# An antibody Fv at the surface of a bacterial ABM domain

The starting design is an antibody Fv that sits across a loop-rich surface and the adjoining helices of a bacterial ABM domain-containing protein. All structures and binding outcomes described here are computed predictions; none is measured.

Target sequence: MITRNWTGVVKPERSADYLHHLQNDTLKKLSSIKGFLNASILQRVVTDGIEYLVVTYWENMDAIKKFAGETADIAVVPPIAQEMMVRYDPVVRHYEEVLTFSPIISSQF

Starting design: VH: EVTLKESGPALVKPTQTLTLTCTFSGFPVDDFNMEVGWIRQPPGKALEWLANIWWDDSERYNPSLKNRLTISKDTSKNQVVLTMTNMDPVDTATYYCARQTQFIAIVWGQGTMVTVSS VL: DIQMTQSPSSLSASVGDRVTITCLASEDTGDYFAWYQQKPGKAPKLLIYAAEYRFSGVPSRFSGSGSGTDYTLTISSLQPEDFATYYCQQGNGKSPTFGGGTKVEIK

Backbone model:
């Protein structure tokens, strides 16, 4: 399992528009790709906007390449999303999951 | 595995409209990350970006040329088409199509030379 | 528009020399920044993307560095096949722009 992590800072007044774009366009299209598993959208307030950490979960790099192509490390940010940004990372980072832990076993005590 | 090929006239008269077609394989026009653009290079001069089209039908144009340029895609033919109006001898150049990611041209066609002359 | 000032416009160097080419952007590119190599009669080829990442198949003697507005392409040991014109390009925001090019010639 591999995560694809990207960070961008959205103009404060465009935060709702950006989440709408993710839900109704980007993530919707990703869900049709075999090997896409899940997404987590995280945020924090920064000096000049709202920073989003977009984490998508994939079976392997081959699945990611169906979305991102041969230069998978380049961030894919369409013009409509670019217009909402203060700034954004031009690259994404891919991480291999090597450990997962759930406290569910401890809550069953 | 991605290839692009430009086609169109080699000679155009001043004031005529140029139509260039980029035919590609190795990815479909409606591919999730499709971004195809056009770049030109006058003989002995620097590269100039013209326009691109994205998978979501977004279009971007060089601001100095936007009134003369139209870009479109034809999904049935795996093609992207550039139209440039009111051609002038200064528009003589090699025209390239390219697969782009965020404006960075990762795969280029071989180019087609267009001469604008009476 | 982000204007790109590329320097030098040409240079002569010997095989084995370290070569540096610079680009200055008029505004922050956000590291949407690339370098291309073009040989006469050929289409350009991507060398460096996102300021510092080598494209697939590019020899390790090519490196990119810089951020914001100041970018450098370095060829650590010039080879005979490195005769070409090199272009920088920014891809941030409204429309990409290219530098004027640097022609590298062997002495």
């Amino acid at each position: 399992m591999i995560t694809r992590n990207w960070t961008g800072v959205v103009k404060p007044e465009r935060s709702a528009d950006y989440l709408h774009h993710l839900q109704n366009d980007t993530l919707k299209k990703l869900s049709s790709i075999k090997g896409f598993l899940n997404a987590s959208i995280l945020q924090r307030v920064v000096t000049d906007g709202i920073e989003y950490l977009v984490v998508t979960y994939w079976e392997n790099m081959d699945a990611i390449k169906k979305f991102a192509g041969e230069t998978a490390d380049i961030a894919v940010v369409p013009p409509i999303a670019q217009e909402m940004m203060v700034r954004y990372d031009p690259v994404v980072r891919h991480y291999e999951e090597v450990l997962t832990f759930s406290p569910i076993i401890s809550s069953q005590f | 595995e991605v290839t692009l090929k430009e086609s169109g006239p080699a000679l155009v008269k001043p004031t005529q409209t140029l139509t260039l077609t980029c035919t590609f394989s190795g990815f479909p026009v409606d591919d999730f990350n499709m971004e195809v653009g056009w770049i030109r290079q006058p003989p002995g001069k620097a590269l100039e970006w013209l326009a691109n089209i994205w998978w979501d039908d977004s279009e971007r144009y060089n601001p100095s040329l936007k009134n003369r340029l139209t870009i479109s895609k034809d999904t049935s033919k795996n093609q992207v088409v550039l139209t440039m109006t009111n051609m002038d001898p200064v528009d003589t150049a090699t025209y390239y199509c390219a697969r782009q990611t965020q404006f960075i041209a990762i795969v280029w066609g071989q180019g087609t030379m267009v001469t604008v002359s009476s | 528009d982000i204007q790109m000032t590329q320097s030098p416009s040409s240079l002569s160097a010997s095989v084995g020399d370290r070569v540096t080419i610079t680009c200055l952007a008029s505004e922050d590119t956000g590291d949407y920044f690339a370098w291309y190599q073009q040989k006469p009669g050929k289409a350009p080829k991507l060398l460096i993307y996102a300021a510092e990442y080598r494209f697939s198949g590019v020899p390790s003697r090519f490196s990119g560095s810089g951020s914001g507005t100041d970018y450098t392409l370095t060829i650590s040991s010039l080879q005979p096949e490195d005769f070409a014109t090199y272009y920088c390009q920014q891809g941030n925001g409204k429309s990409p722009t290219f530098g004027g090019g640097t022609k590298v010639e062997i002495k």

Residues are numbered sequentially along each chain, without an antibody numbering scheme.

In CDR-H1, heavy-chain F32 rests against target K29, L30, I33 and F67, while heavy-chain N33 hydrogen-bonds to the backbone of target F67 and A68. CDR-H2 covers target V76, P78 and P79, and its R60 forms a salt bridge with target E83. CDR-H3 follows the target loop from T71 to V77. The light chain also touches that loop and extends over target Y88, P90 and V91.

Each mutant is made from the best design so far, called the baseline, and compared with it.

## CDR-H2 and the light-chain flank

Binding after heavy-chain W55Y is predicted to be about the same. This CDR-H2 tryptophan lies against target V76 and P78, whereas tyrosine keeps only P78. Aromatic faces pair well with proline rings, and the smaller ring appears adequate. The baseline keeps tryptophan.

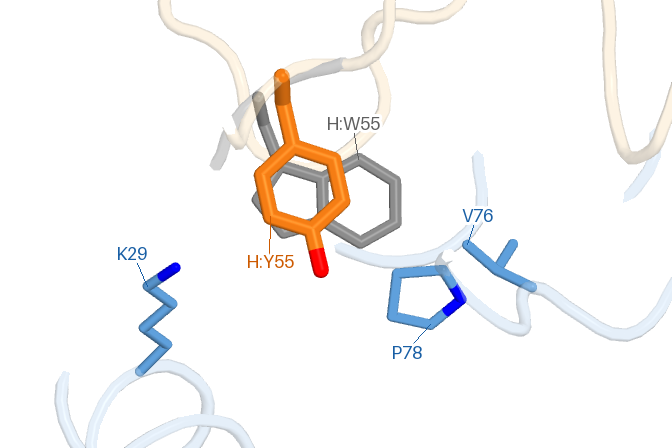
Heavy-chain W55Y, with the old side chain in gray, the new one in orange, and target K29, V76 and P78 in blue. Throughout, dashed lines are the polar contacts of just the one model drawn; the text counts only contacts that most of the models share.

The modelled interface for light-chain D31S is about as good as that of the baseline, which stays unchanged. Aspartate and serine both just graze target P90 from CDR-L1, so the charge seems to matter little. Light-chain Y49 picks up a contact with target T71, without evident benefit.

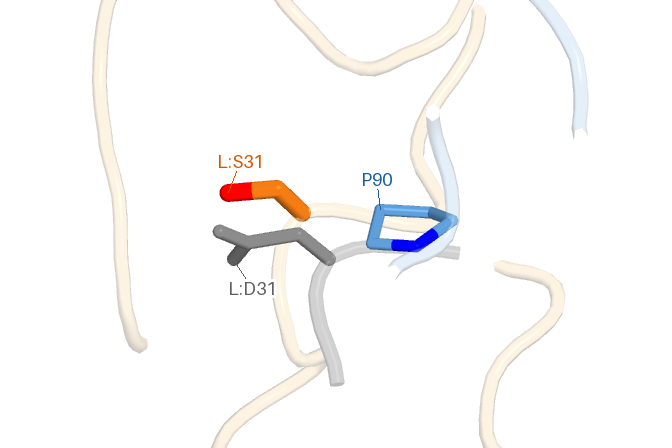
Light-chain D31S beside target P90.

With heavy-chain D56E, light-chain G30Y and light-chain F55R together, the binder likely ranks alongside the baseline in predicted binding. The CDR-H2 glutamate only skims the target near P78, much as aspartate does. The CDR-L1 tyrosine reaches target R87, while the CDR-L2 arginine gives up phenylalanine's contact with target T71. Light-chain A50 also settles against target P90. Gains and losses may cancel, or each may be small. None of these substitutions is kept.

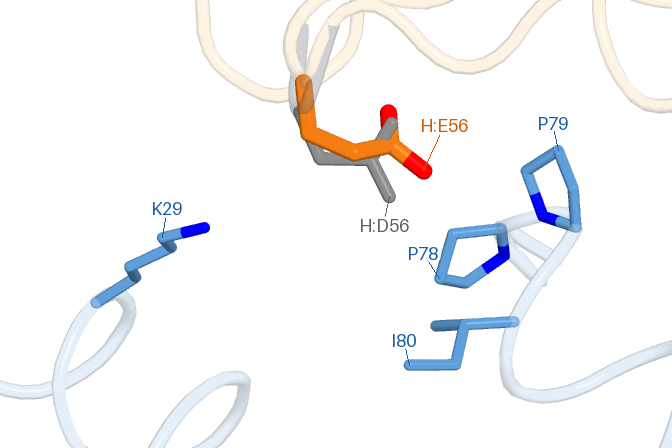
Heavy-chain D56E with target K29, P78, P79 and I80.

Light-chain Y49K is expected to leave the binder holding the target far less tightly, and is discarded. Although it is a framework residue, the tyrosine presses against target I74. The lysine mutant cannot be placed reliably on the target, so its contacts are unknown. Plausibly, a flexible, charged side chain is a poor replacement for a broad ring beside a hydrophobic residue.

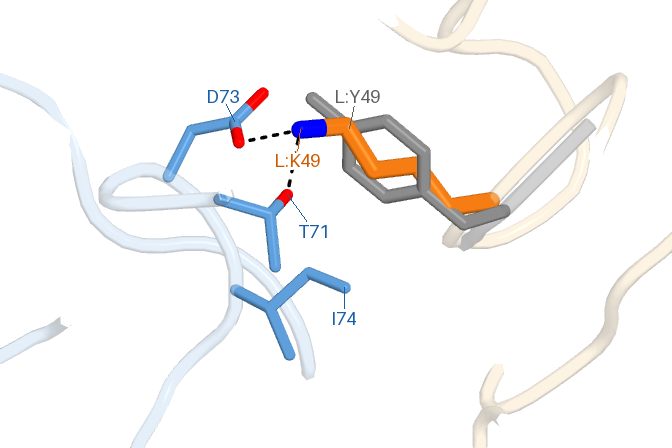
Light-chain Y49K with target T71, D73 and I74.

Predicted binding after heavy-chain D56S is far weaker, so aspartate stays. It only brushes target P78 and I80, and the serine mutant yields no trustworthy bound structure, so the contacts do not explain the loss. Because glutamate is tolerated in the earlier triple mutant, one possibility is that this position needs a negative charge.

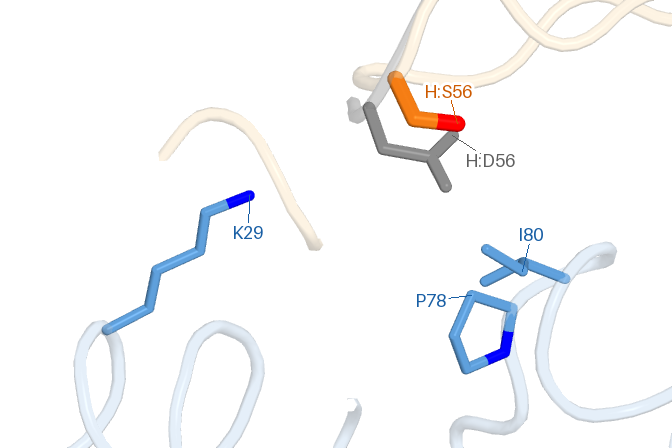
Heavy-chain D56S with target K29, P78 and I80.

## CDR-L1, CDR-H1 and the target prolines

For light-chain G30I, the computed interface is roughly equal to that of the baseline. Glycine hardly reaches target P90, and isoleucine does no more. Added hydrophobic bulk presumably earns little without a surface to bury against, and glycine remains.

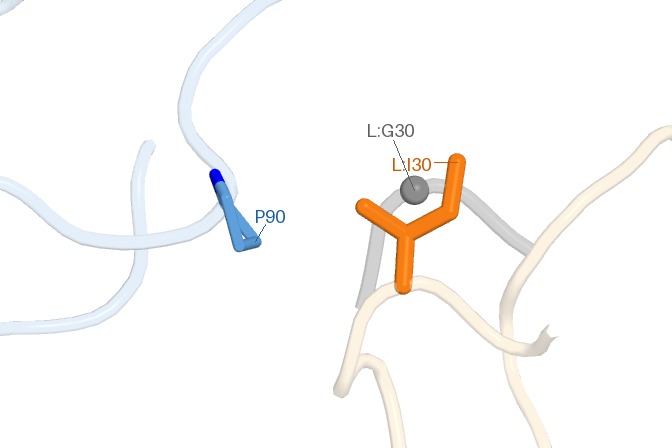
Light-chain G30I beside target P90.

With heavy-chain F32L, the binder is predicted to rank level with the baseline. Leucine retains the CDR-H1 contacts with target K29 and I33 but loses those with L30 and F67. A smaller nonpolar side chain apparently serves this patch about as well. The substitution is not carried forward.

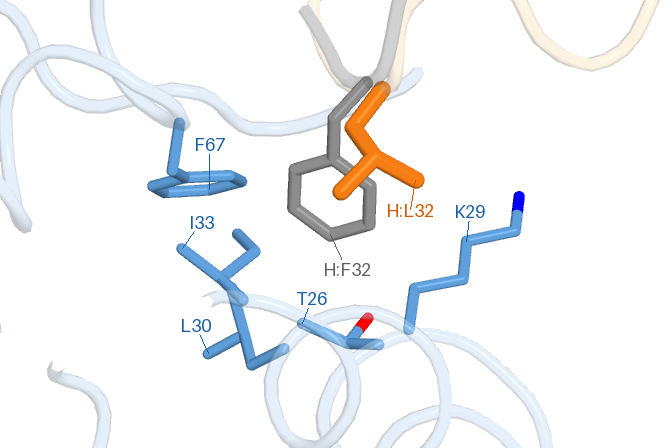
Heavy-chain F32L with target T26, K29, L30, I33 and F67.

Light-chain G30V probably leaves predicted binding just as tight, and the baseline stands. Valine grazes target Y88 as well as the P90 that glycine approaches, but fits closely against neither. Like the isoleucine mutant, it suggests a permissive position on the rim of the interface.

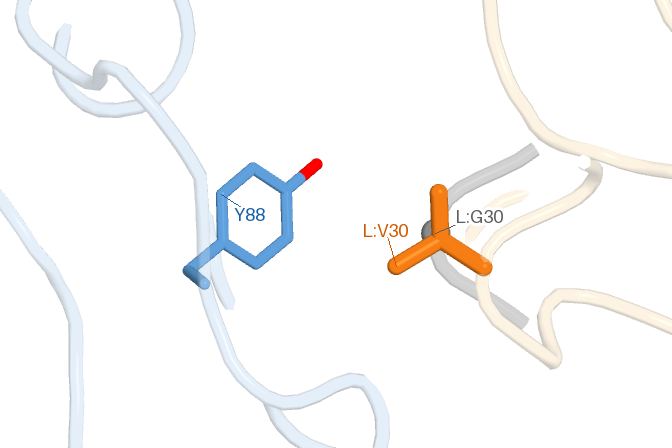
Light-chain G30V beside target Y88.

Binding after heavy-chain S58T is computed to be essentially unchanged. Serine and threonine both lean on target P79 from CDR-H2, but heavy-chain R60 loses its contact with that proline in the mutant. The extra methyl group may simply redistribute the packing. The baseline keeps serine.

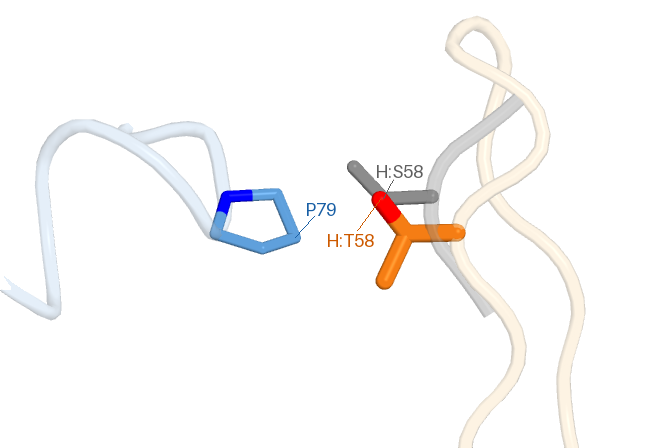
Heavy-chain S58T beside target P79.

The predicted interface for heavy-chain W55H is about on a par with that of the baseline. Histidine gives up tryptophan's close fit against target V76 and P78, making only glancing contact with K29 and P78. Together with the tyrosine mutant, this implies that the large ring is dispensable, although it stays in the baseline.

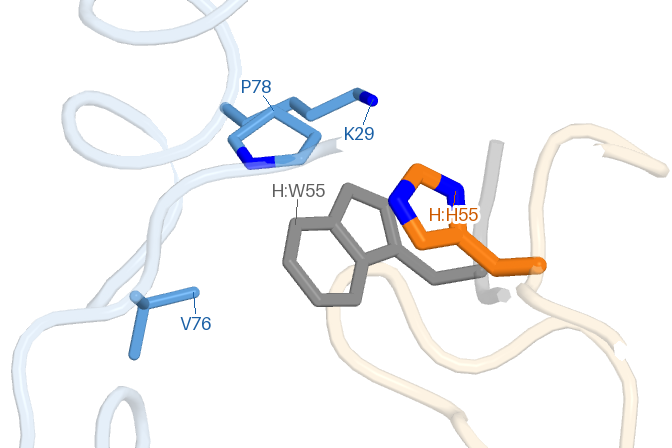
Heavy-chain W55H with target K29, V76 and P78.

## The target loops facing CDR-H3 and CDR-L1

With heavy-chain T101Q, the binder ranks far above the baseline in predicted binding. Threonine in CDR-H3 rests on target I74. Glutamine preserves that contact and adds hydrogen bonds to the backbone of target A68 and T71. Its longer side chain probably delivers an amide, which can both donate and accept hydrogen bonds, to groups that threonine cannot reach.

The CDR-H1 contacts shift too. Heavy-chain F32 exchanges target I33 for V76, and heavy-chain N33 trades its backbone hydrogen bond at target F67 for bonds at K66 and G69. In CDR-H3, heavy-chain I106 loses its packing against target T71. This mutant becomes the baseline.

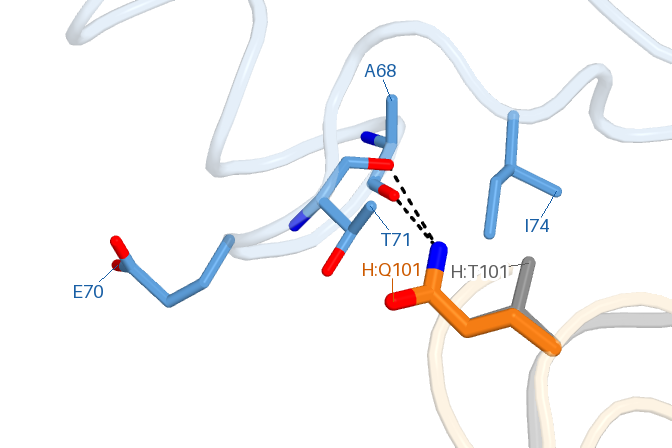
Heavy-chain T101Q with target A68, E70, T71 and I74.

Light-chain Y32F is expected to leave the binder holding the target more tightly. In the current baseline, this CDR-L1 tyrosine lies against target Y88, D89 and P90 and hydrogen-bonds to the D89 backbone. Phenylalanine keeps only the Y88 and P90 contacts, while heavy-chain F32 returns from target V76 to I33.

The contacts alone do not explain the gain. A hydroxyl must shed water to enter an interface, and this hydrogen bond may not repay that cost. The substitution joins heavy-chain T101Q in the baseline.

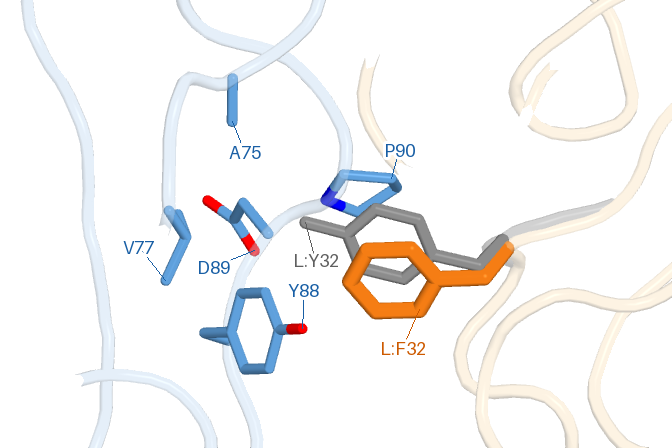
Light-chain Y32F with target A75, V77, Y88, D89 and P90.

## The heavy chain against the target helices

Predicted binding after heavy-chain W54M is weaker, so tryptophan is retained. Its ring spans target P78 and P79 from CDR-H2, while methionine reaches only P79. The salt bridge between heavy-chain R60 and target E83 disappears, and heavy-chain Q102 loses packing against target A75 and V76 while gaining a hydrogen bond to target Q82. The rigid indole may both cover the prolines and help position neighboring side chains.

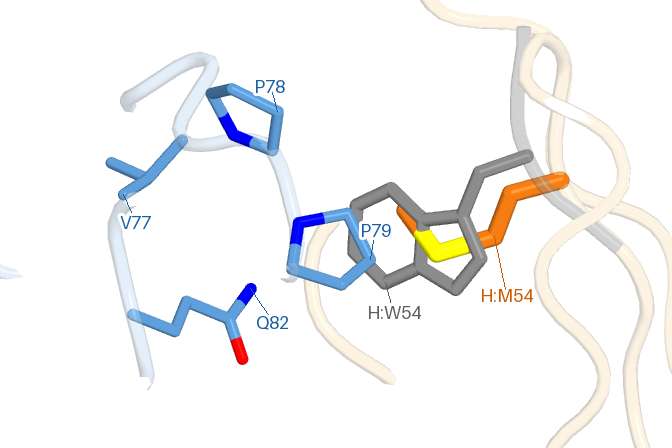
Heavy-chain W54M with target V77, P78, P79 and Q82.

For heavy-chain D31S, W54I and R60E combined, the modelled interface is likely worse than that of the baseline. Heavy-chain position 31 has no persistent target contact with either side chain. Isoleucine merely grazes target P79, where tryptophan covers both prolines. Glutamate removes arginine's salt bridge and carries the same charge as the former partner, target E83.

Heavy-chain S58 also loses target P79, while heavy-chain N33 gains a hydrogen bond to the target K65 backbone. Lost packing and lost charge pairing are both plausible causes, but this mutant cannot separate them. All three substitutions are dropped.

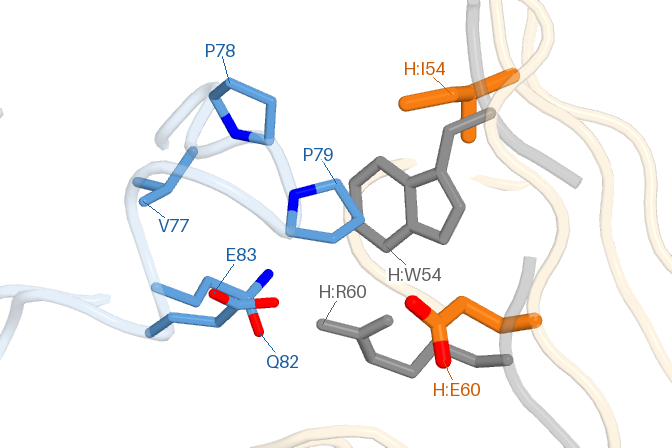
Heavy-chain W54I and R60E with target V77, P78, P79, Q82 and E83.

With heavy-chain F32Y, S58T and I106T together, the binder is predicted to rank above the baseline. Tyrosine keeps phenylalanine's contacts with target K29 and F67, loses I33, and hydrogen-bonds to target D25, whose carboxylate is a natural partner for a hydroxyl. Heavy-chain T58 rests on target P79 as serine does, and heavy-chain T106, like isoleucine, only skims target T71 and I74.

Elsewhere, heavy-chain N33 gains a backbone hydrogen bond at target A68 and a contact with target V76, which heavy-chain Q102 relinquishes. Light-chain F55 gains packing against target T71. The bond to D25 is an attractive explanation, especially since S58T alone is neutral on an earlier baseline, but no mutant isolates it. All three substitutions are carried forward.

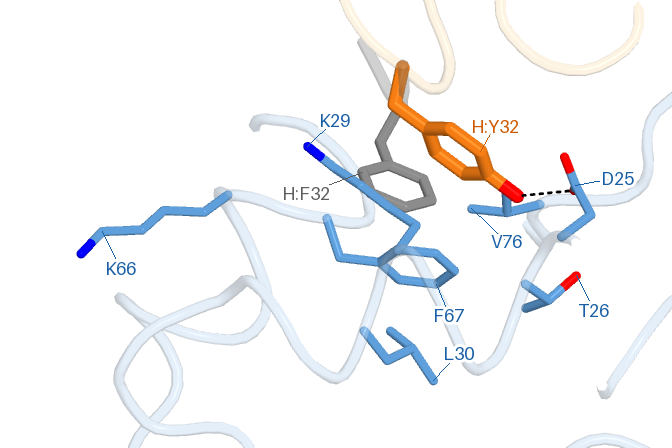
Heavy-chain F32Y among target residues including D25, K29, F67 and V76.

## CDR-H3 along target I74 to V77

Heavy-chain Q102W probably leaves predicted binding less tight, and is not kept. Glutamine lies along target I74, A75 and V77 and hydrogen-bonds to the backbone of the latter two. Tryptophan still touches A75 and V77 and extends to target Q82 and Y88, but forfeits I74 and both hydrogen bonds. Broader packing apparently cannot replace a well-placed amide.

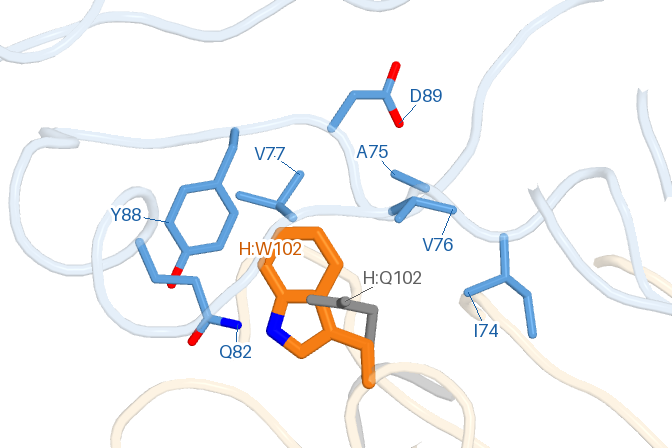
Heavy-chain Q102W among target residues including I74, A75, V77, Q82 and Y88.

Binding after heavy-chain Q102N, light-chain G30R and light-chain N92Y together is predicted to be weaker. The shorter asparagine keeps the backbone hydrogen bond at target A75 but loses the one at V77, along with glutamine's packing. The arginine, replacing a glycine that scarcely meets the target, comes against target R87 and brings like charges together. In CDR-L3, tyrosine hydrogen-bonds to the target V86 backbone, where asparagine has no lasting contact.

Heavy-chain N33 also gains a backbone hydrogen bond at target F67, and heavy-chain R60 loses its packing against target P79. Shortened reach and charge repulsion could each outweigh the new bonds, though their shares are unknown. The baseline is unchanged.

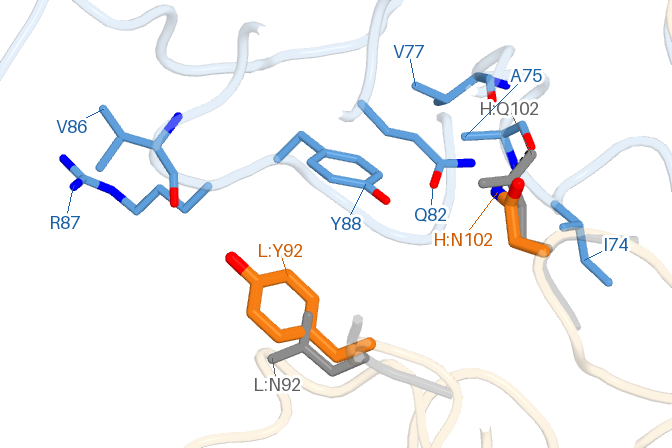
Heavy-chain Q102N and light-chain N92Y among target residues including A75, V77, V86 and R87.

## The whole interface

The best design overall carries heavy-chain F32Y, S58T, T101Q and I106T, plus light-chain Y32F. Its predicted binding is far better than that of the starting design, and its interface is modelled with confidence.

Final design: VH: EVTLKESGPALVKPTQTLTLTCTFSGFPVDDYNMEVGWIRQPPGKALEWLANIWWDDTERYNPSLKNRLTISKDTSKNQVVLTMTNMDPVDTATYYCARQQQFIATVWGQGTMVTVSS VL: DIQMTQSPSSLSASVGDRVTITCLASEDTGDFFAWYQQKPGKAPKLLIYAAEYRFSGVPSRFSGSGSGTDYTLTISSLQPEDFATYYCQQGNGKSPTFGGGTKVEIK

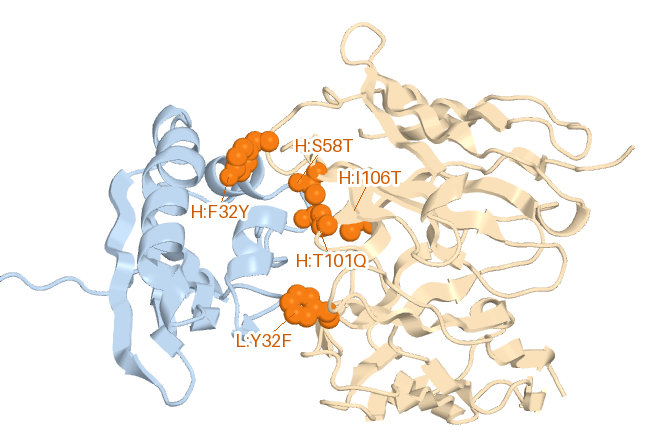
The final complex, with the target in pale blue, the binder in pale orange, and side chains that differ from the start as orange spheres.

Above all, the predictions favor side chains that reach the target's backbone between A68 and V77. Glutamine suits heavy-chain positions 101 and 102, each combining backbone hydrogen bonds with packing against target I74. Heavy-chain N33 adds a further bond to the same stretch.

Around that center, they favor aromatic rings: heavy-chain W54 against target P79, light-chain F32 against target Y88 and P90, and light-chain Y49, which in the final design contacts target T71, I74 and V91 and hydrogen-bonds to D73. Heavy-chain Y32 facing target D25 and heavy-chain R60 facing target E83 also look favorable, although that evidence comes from combined substitutions. An acidic residue appears preferable at heavy-chain position 56 despite its sparse contacts. Heavy-chain positions 55 and 58 and light-chain positions 30 and 31 tolerate the single substitutions tried there.

The predictions argue against lysine at light-chain position 49, serine at heavy-chain position 56, methionine at heavy-chain position 54 and tryptophan at heavy-chain position 102. More tentatively, they disfavor shortening the amide side chain at heavy-chain position 102 or placing like charges opposite target E83 and R87.